# Designing a minibinder against the repressor SmtB

The surface covered by the binder was a patchwork of helices, strands and loops on SmtB, an HTH-type transcriptional repressor from Corynebacterium. It offered basic side chains, polar groups and small hydrophobic patches to an 87-residue minibinder.

Target sequence: MDNQPQLASFTSHALDPVELQQNPGIQSAELLDQARDFSRTAQIFGALDSPIRLRILHLLQQRDHFVHEIVALLGASQPLVSQHLRVLKEAGLVSAERKGRQMTYHLVDTSVTEIADMAEALIERLDRRLLQRVH

Starting binder: MAGYSPETKAIVDRMFDRFEEFLRENPFDYREALRTDRERAARFADALREVIRENGIEPTEQQYQFGLYEIVSYYGYEDVFDLLFEQ

The predicted pose of the binder on its target:
Amino acid sequence: MDNQPQLASFTSHALDPVELQQNPGIQSAELLDQARDFSRTAQIFGALDSPIRLRILHLLQQRDHFVHEIVALLGASQPLVSQHLRVLKEAGLVSAERKGRQMTYHLVDTSVTEIADMAEALIERLDRRLLQRVH
Amino acid sequence: MAGYSPETKAIVDRMFDRFEEFLRENPFDYREALRTDRERAARFADALREVIRENGIEPTEQQYQFGLYEIVSYYGYEDVFDLLFEQ
């Protein structure tokens, strides 16, 4: 539970007392850096931690989709697709809209796919480093 | 893959019609019941599953699952989701 936004707003007990006494300006800058809250960011990455969810986002980048279209395009079951759409919706990455008696889904912000692109670029760089070691 | 055919649309529309009849005959605030009364939520889930299957034509399992999830999403009853899988 203390992963935690209630950060070392405290304090000298959270830091080495000798270091605090010797470097007060450094303490202030380090405390500000330590105050960053990554919990919302981690929620976004948790929603992206699934090949099926990345495929859904890729489809929605191209256009909005009815659920049955996503089911057909992925070749997956209805319950599985619905569960993944729920995860994406709860993370705020997709939104649902009624059209007649069907639900359509769309991306809330297309920049989410840029995150996936950057991860792929990183993978390519890491793969090149591995191949250079073998040779 | 036979996605959303006219036959599937017709069956799903009948599922919606049957469920809307049920709601008219049983005017409760089901969202509050689903949040606060587990026994009533279970009865709602059972009624939903029964009513939408009784539409004059036996749906395929795929048609049934599609209609069920569309209704749940359309009316915002996603909390029923866990009950549907447990039964």

Every structure was computed, and every gain, loss or neutral effect was a computational estimate rather than a measurement. Each round mutated the incumbent, the best design so far, and was compared with it. All mutations refer to the binder.

## Helix 3 and the amino-terminal region

Round 1 introduced p.Ser73Asn, which was predicted to weaken binding greatly. Ser73, in helix 3, had only grazed the target's Met103, yet with asparagine the binder had no reliable placement. The larger amide may have fitted poorly, although so faint a contact did not explain the loss.

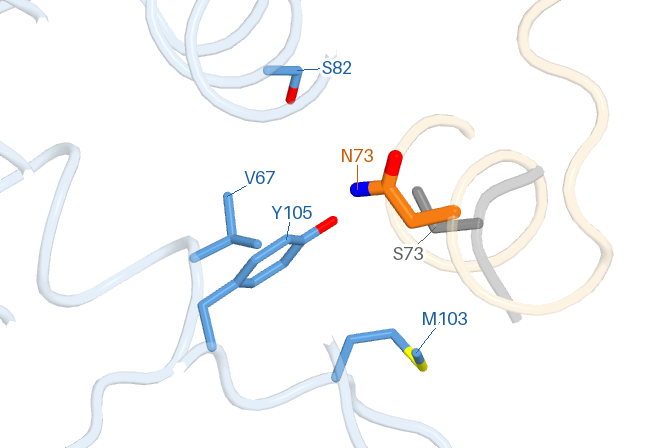
The p.Ser73Asn site, with the old side chain gray, the new one orange, and target residues Val67, Ser82, Met103 and Tyr105 blue. The close-ups each come from a single predicted structure, whose polar contacts are dashed; the text goes by what most predictions agree on, which may be fewer bonds.

In round 2, p.Tyr4Met + p.Tyr69Trp was predicted to be severely damaging. Tyr4, in the amino-terminal loop, had rested against the target's His68 and Gln102, and Tyr69, in helix 3, against its Gln78, Pro79 and Ser82. One ring was removed and the other enlarged, and either change could have left the complex unresolved.

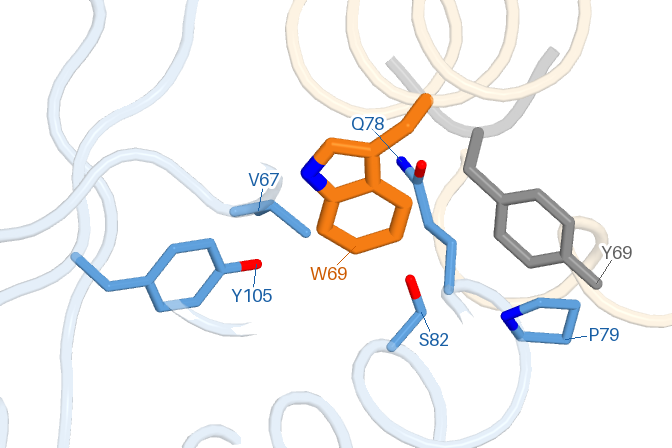
The p.Tyr69Trp site beside target residues Val67, Gln78, Pro79, Ser82 and Tyr105.

Round 3 tested p.Asp13Ser, and predicted binding weakened sharply. From helix 1, Asp13 had made a salt bridge and a backbone hydrogen bond with the target's Arg101. Neutral serine could not supply the charge pairing, which may explain why no convincing complex formed.

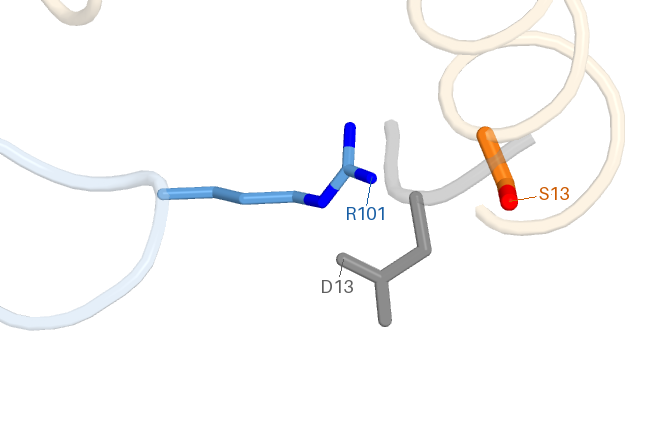
The p.Asp13Ser site with the target's Arg101.

## Helix 4, the preceding loop and other contact sites

The mutations of round 4, p.Ser73Leu + p.Phe85Tyr, were predicted to weaken binding. Leu73 reached the target's Val67, but Tyr85, in helix 4, had no lasting contact where phenylalanine had packed on the target's Pro79. A new hydrophobic contact was thus no guarantee of improvement, though neither mutation could be blamed separately.

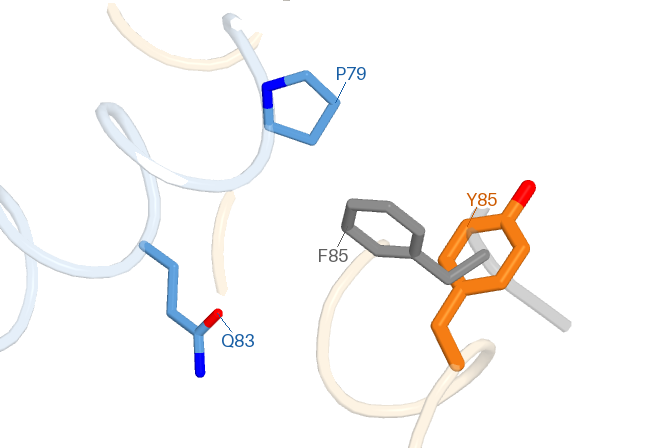
The p.Phe85Tyr site near the target's Pro79 and Gln83.

Round 5 combined p.Asp13Tyr + p.Glu78Asp and was predicted to be highly damaging. Tyrosine removed the charge facing the target's Arg101, while aspartate shortened the loop side chain that had paired with its Lys89. With salt bridges at risk at both sites, the binder's position became uncertain.

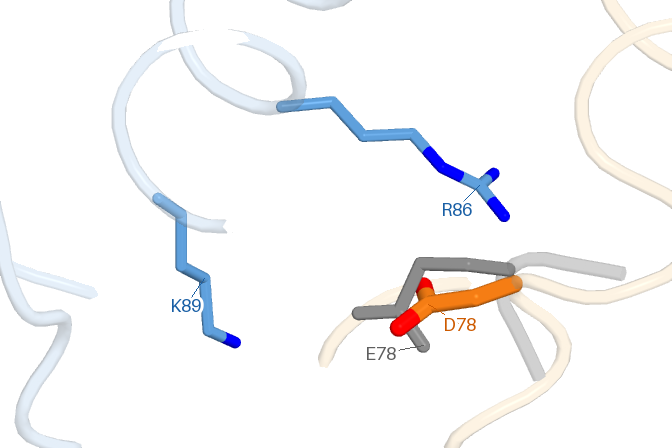
The p.Glu78Asp site with the target's Arg86 and Lys89.

For p.Tyr4Arg, in round 6, the prediction was much weaker binding. No dependable arrangement remained once the ring against the target's His68 and Gln102 was gone. A flexible cation was presumably a poor substitute for an aromatic face, especially near a basic surface.

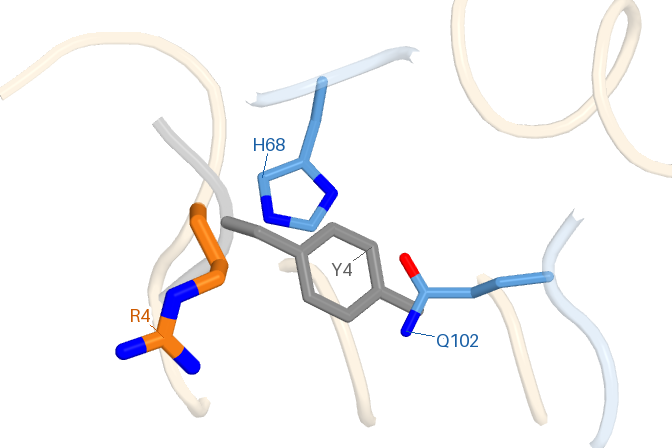
The p.Tyr4Arg variant laid onto the earlier design's pose, with the target's His68 and Gln102.

In round 7, p.Tyr69Asp + p.Phe81Ala was predicted to weaken binding drastically. Tyr69 and helix 4's Phe81 had together covered the target's Gln78, Pro79, Ser82 and Gln83. Small replacements probably stripped away too much packing surface, and the model could not place the binder securely.

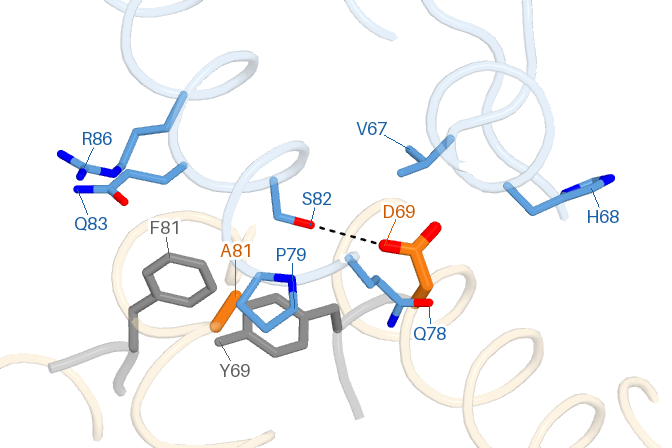
The p.Tyr69Asp + p.Phe81Ala sites with target residues including Gln78, Pro79, Ser82 and Gln83.

Round 8 brought p.Phe16Asp + p.Ser73Val, predicted to be very damaging. Phe16, in helix 1, had packed on the target's Arg101. Aspartate offered a complementary charge but no ring, and valine added branching near the target's Met103. Either might have accounted for the lack of a well-defined complex.

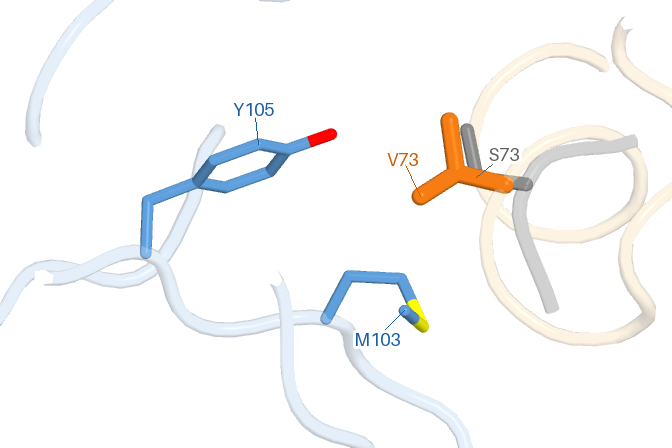
The p.Ser73Val site, with the variant laid onto the earlier design's pose, beside the target's Met103 and Tyr105.

Round 9 examined p.Glu78Asp alone, and it was predicted to weaken binding greatly. The charge was unchanged, yet the binder no longer docked convincingly. The salt bridge to the target's Lys89 probably needed glutamate's extra methylene. This mutation would have sufficed for the loss in round 5.

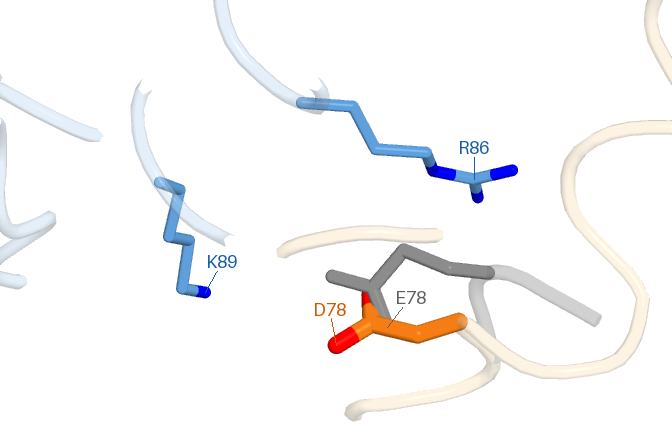
The lone p.Glu78Asp mutation beside the target's Arg86 and Lys89.

In round 10, p.Phe85Gln was predicted to strengthen binding greatly. Position 85 exchanged packing on the target's Pro79 for packing on its Gln83, and the binder's Glu70 gained contact with the target's Val67. A flexible amide may have suited this polar edge in that pose. The variant became the incumbent.

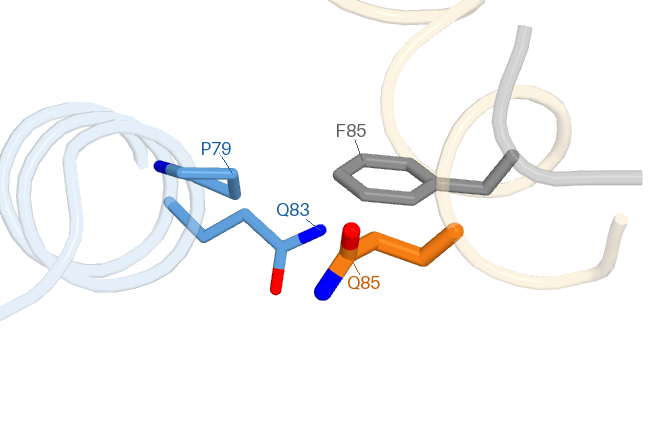
The p.Phe85Gln site with the target's Pro79 and Gln83.

## The central aromatic and acidic residues

Round 11 made p.Glu70Ile, which was predicted to be severely damaging. Glu70, in helix 3, had packed on the target's Val67 and hydrogen-bonded to the backbone of its Met103. Isoleucine, whose side chain cannot accept a hydrogen bond, merely brushed target residues Arg101 to Met103. The binder's Gln85 also lost its contact with Gln83.

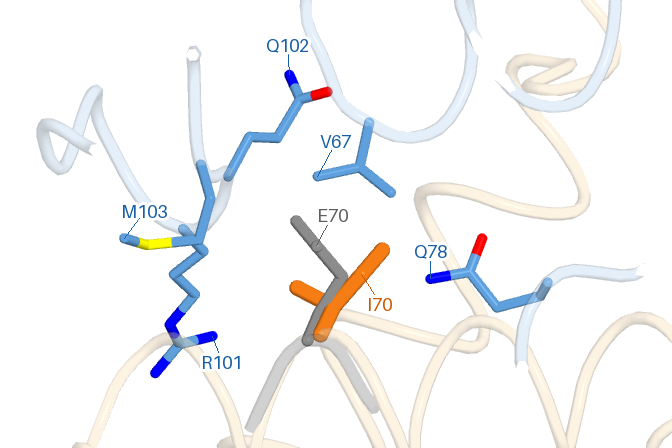
The p.Glu70Ile site with target residues including Val67, Arg101, Gln102 and Met103.

Much weaker binding was predicted for p.Tyr69Ile + p.Tyr74Glu in round 12. Tyr74, in helix 3, had lain against the target's Arg98, Arg101 and Met103, with a backbone hydrogen bond to Arg98. With its ring and that of Tyr69 removed, no trustworthy complex emerged, suggesting that an added acid could not make up for the lost packing.

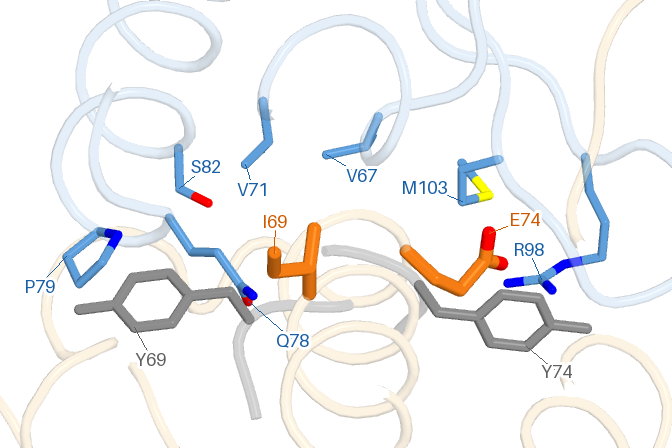
The p.Tyr69Ile + p.Tyr74Glu sites with target residues including Gln78, Pro79, Arg98 and Met103.

In round 13, p.Asp17Tyr + p.Phe81Asp was predicted to weaken binding substantially. Helix 1's Asp17 had formed a salt bridge with the target's Arg101, which tyrosine scarcely reached. Phe81 had packed on the target's Ser82, Gln83 and Arg86, whereas Asp81 hydrogen-bonded to Ser82 and Tyr105. The binder shifted, gaining packing along helix 3 but losing Glu20's salt bridge and Asp13's backbone hydrogen bond to Arg101. The new contacts apparently did not compensate.

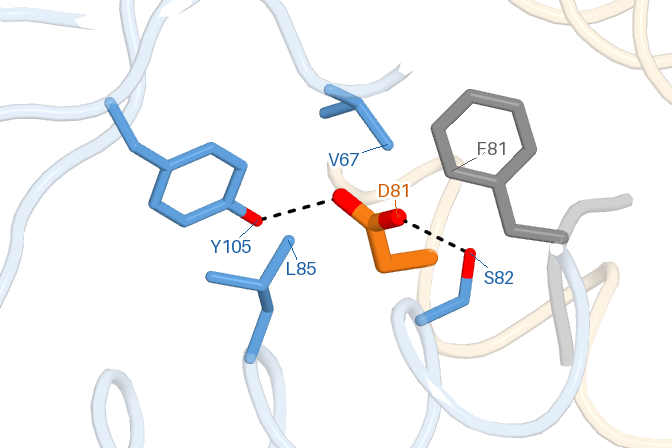
The p.Phe81Asp site, with the old binder laid onto the new pose, beside target residues Val67, Ser82, Leu85 and Tyr105.

Round 14 paired p.Leu34Ala + p.Gln85Phe and was predicted to be advantageous. The restored Phe85 packed on the target's Pro79 again, while loop position 34 had no persistent target contact before or after. The pose moved: the binder's Ala2 gained a backbone hydrogen bond with the target's His68, Phe66 reached Val71, and Tyr69 left Pro79 and Ser82 for Val67. Asp13 lost its backbone hydrogen bond to Arg101.

This new incumbent differed from the start only by p.Leu34Ala, so that mutation accounted for the net gain. Its effect was presumably indirect, as no contact of its own explained it.

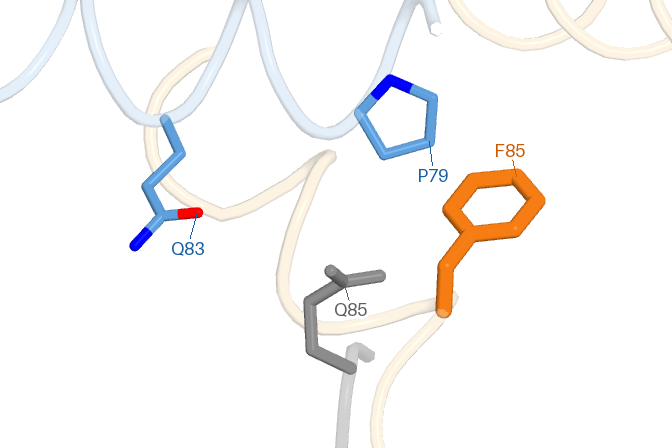
The p.Gln85Phe site with the target's Pro79 and Gln83.

## The acidic rim and neighbouring rings

The round 15 pair, p.Glu70Ala + p.Asp79Trp, was predicted to be highly damaging. In the incumbent, Glu70 hydrogen-bonded to the target's Gln102, while loop residue Asp79 made a salt bridge with Lys89 and a backbone hydrogen bond with Arg86. Both carboxylates were removed, a plausible reason why the binder found no settled position.

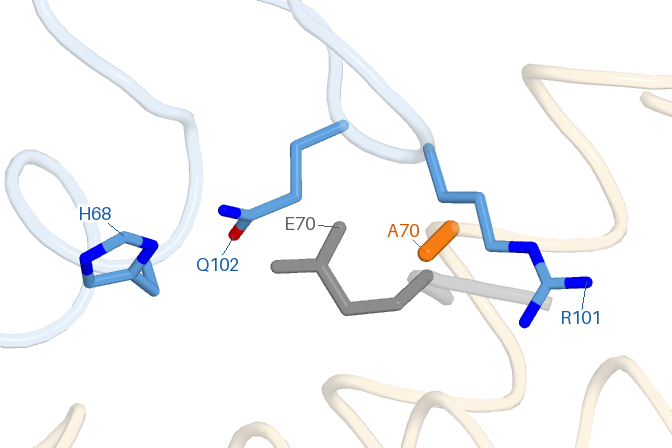
The p.Glu70Ala site with the target's His68, Arg101 and Gln102.

With p.Glu78Ser in round 16, predicted binding weakened steeply. Serine had neither the charge nor the reach for a salt bridge with the target's Lys89, and the complex became ill-defined. Together with the aspartate result, this pointed to a need for a long acidic side chain.

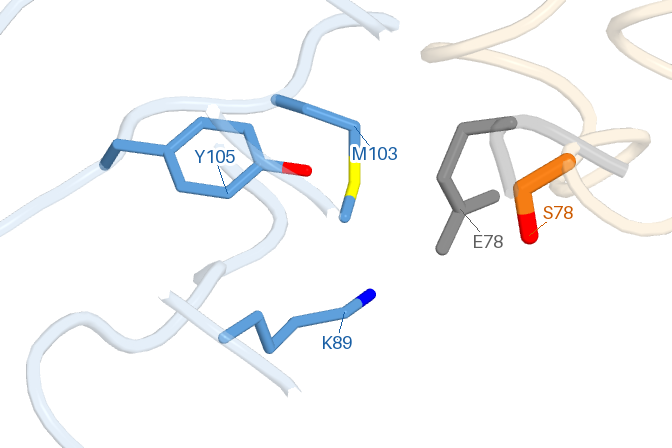
The p.Glu78Ser variant laid onto the earlier design's pose, with the target's Lys89, Met103 and Tyr105.

In round 17, p.Gln65Glu + p.Asp82Glu was predicted to be tolerated, leaving binding about the same. Position 65, in helix 3, still packed on the target's Pro79. Position 82, in helix 4, kept its packing on Pro79 and Gln83 and its salt bridge with Arg86. These preserved contacts probably explained the tolerance, although the binder's Ser73 and Asp79 lost backbone hydrogen bonds to Arg98 and Arg86, respectively. The incumbent was retained.

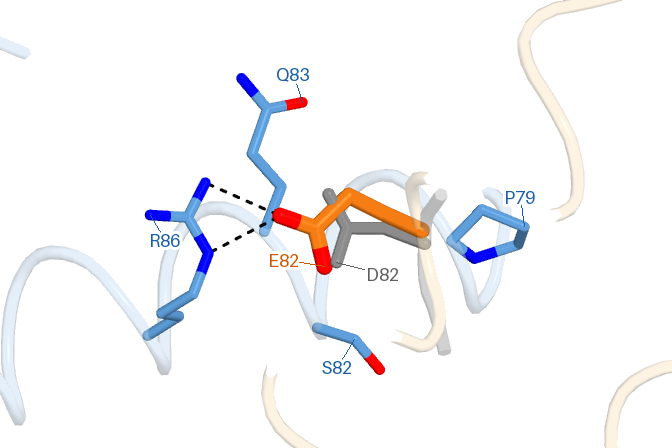
The p.Asp82Glu site with the target's Pro79, Ser82, Gln83 and Arg86.

Round 18 tested p.Phe81Leu, which was predicted to weaken binding greatly. Phe81 had packed on the target's Gln78 and Pro79 in the incumbent. Leucine was also hydrophobic but gave no credible docking, suggesting that the ring's size and flat shape mattered.

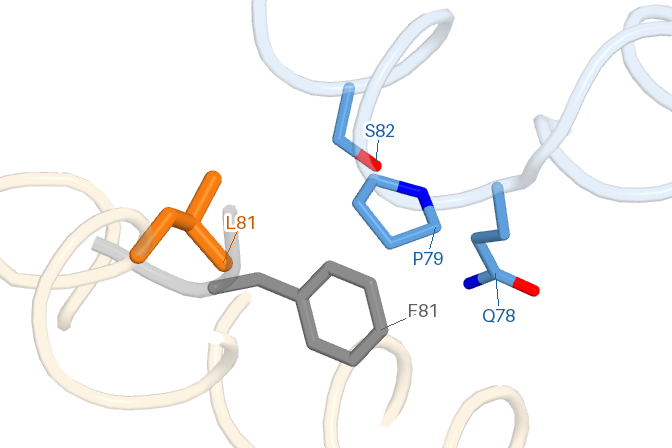
The p.Phe81Leu site with the target's Gln78, Pro79 and Ser82.

In round 19, p.Phe66His + p.Ser73Tyr was predicted to be severely damaging. Phe66, in helix 3, had packed on the target's His68, Val71 and Gln78, and Ser73 had made a backbone hydrogen bond with Arg98. A more polar ring at one site or added bulk at the other could have left the binding mode undetermined.

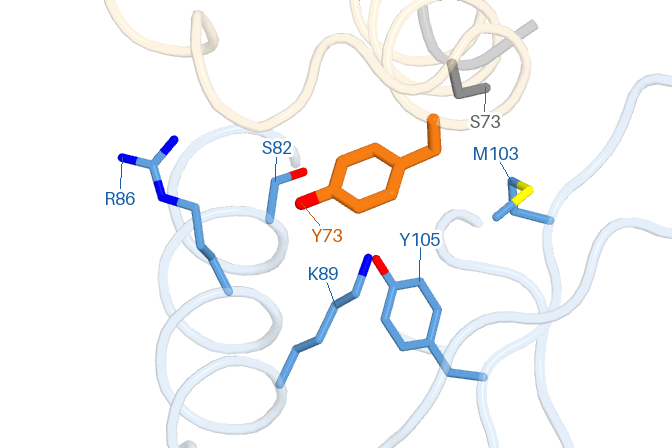
The p.Ser73Tyr site with target residues including Arg86, Lys89, Met103 and Tyr105.

## What the SmtB surface asks of a binder

The best design came from round 14. It carried only p.Leu34Ala, had a confidently modelled interface, and was predicted to bind much more strongly than the start.

Final binder: MAGYSPETKAIVDRMFDRFEEFLRENPFDYREAARTDRERAARFADALREVIRENGIEPTEQQYQFGLYEIVSYYGYEDVFDLLFEQ

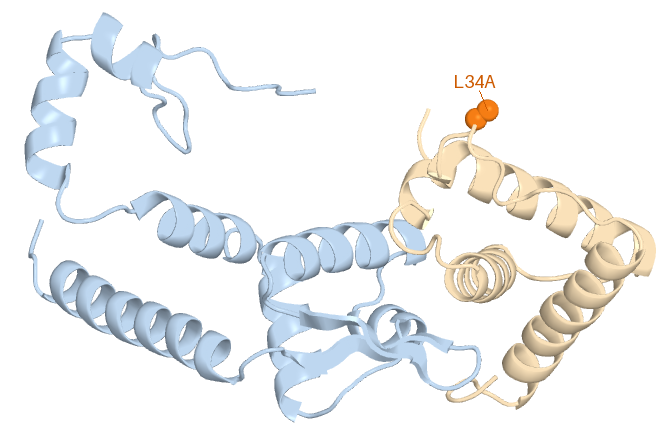
The final complex, with the target pale blue, the binder pale orange, and the side chain that differs from the start as orange spheres.

The predictions favored aromatic packing flanked by acids. The binder's Tyr4, Phe66, Tyr69 and Phe81 covered the target surface formed by Val67, His68, Val71, Gln78 and Pro79, while Phe16 and Tyr74 lay against Arg101. Single mutations supported the rings at positions 4 and 81; the evidence for the others came from paired changes.

Among the acids, Asp17 met the target's Arg101, Glu78 and Asp79 met Lys89, and Asp82 met Arg86. The predictions favored a full-length glutamate at position 78, a hydrogen-bonding glutamate at 70 and, at least in the starting pose, aspartate at 13. They also favored serine at 73 and alanine at 34, away from the interface. There was more latitude at positions 65 and 82, which accepted glutamate together, and at 85, where glutamine or phenylalanine served depending on the background.

The changes the predictions disfavored were enlarging Ser73, shortening Glu78, neutralizing the interface acids, and replacing the central rings with aliphatic or charged side chains.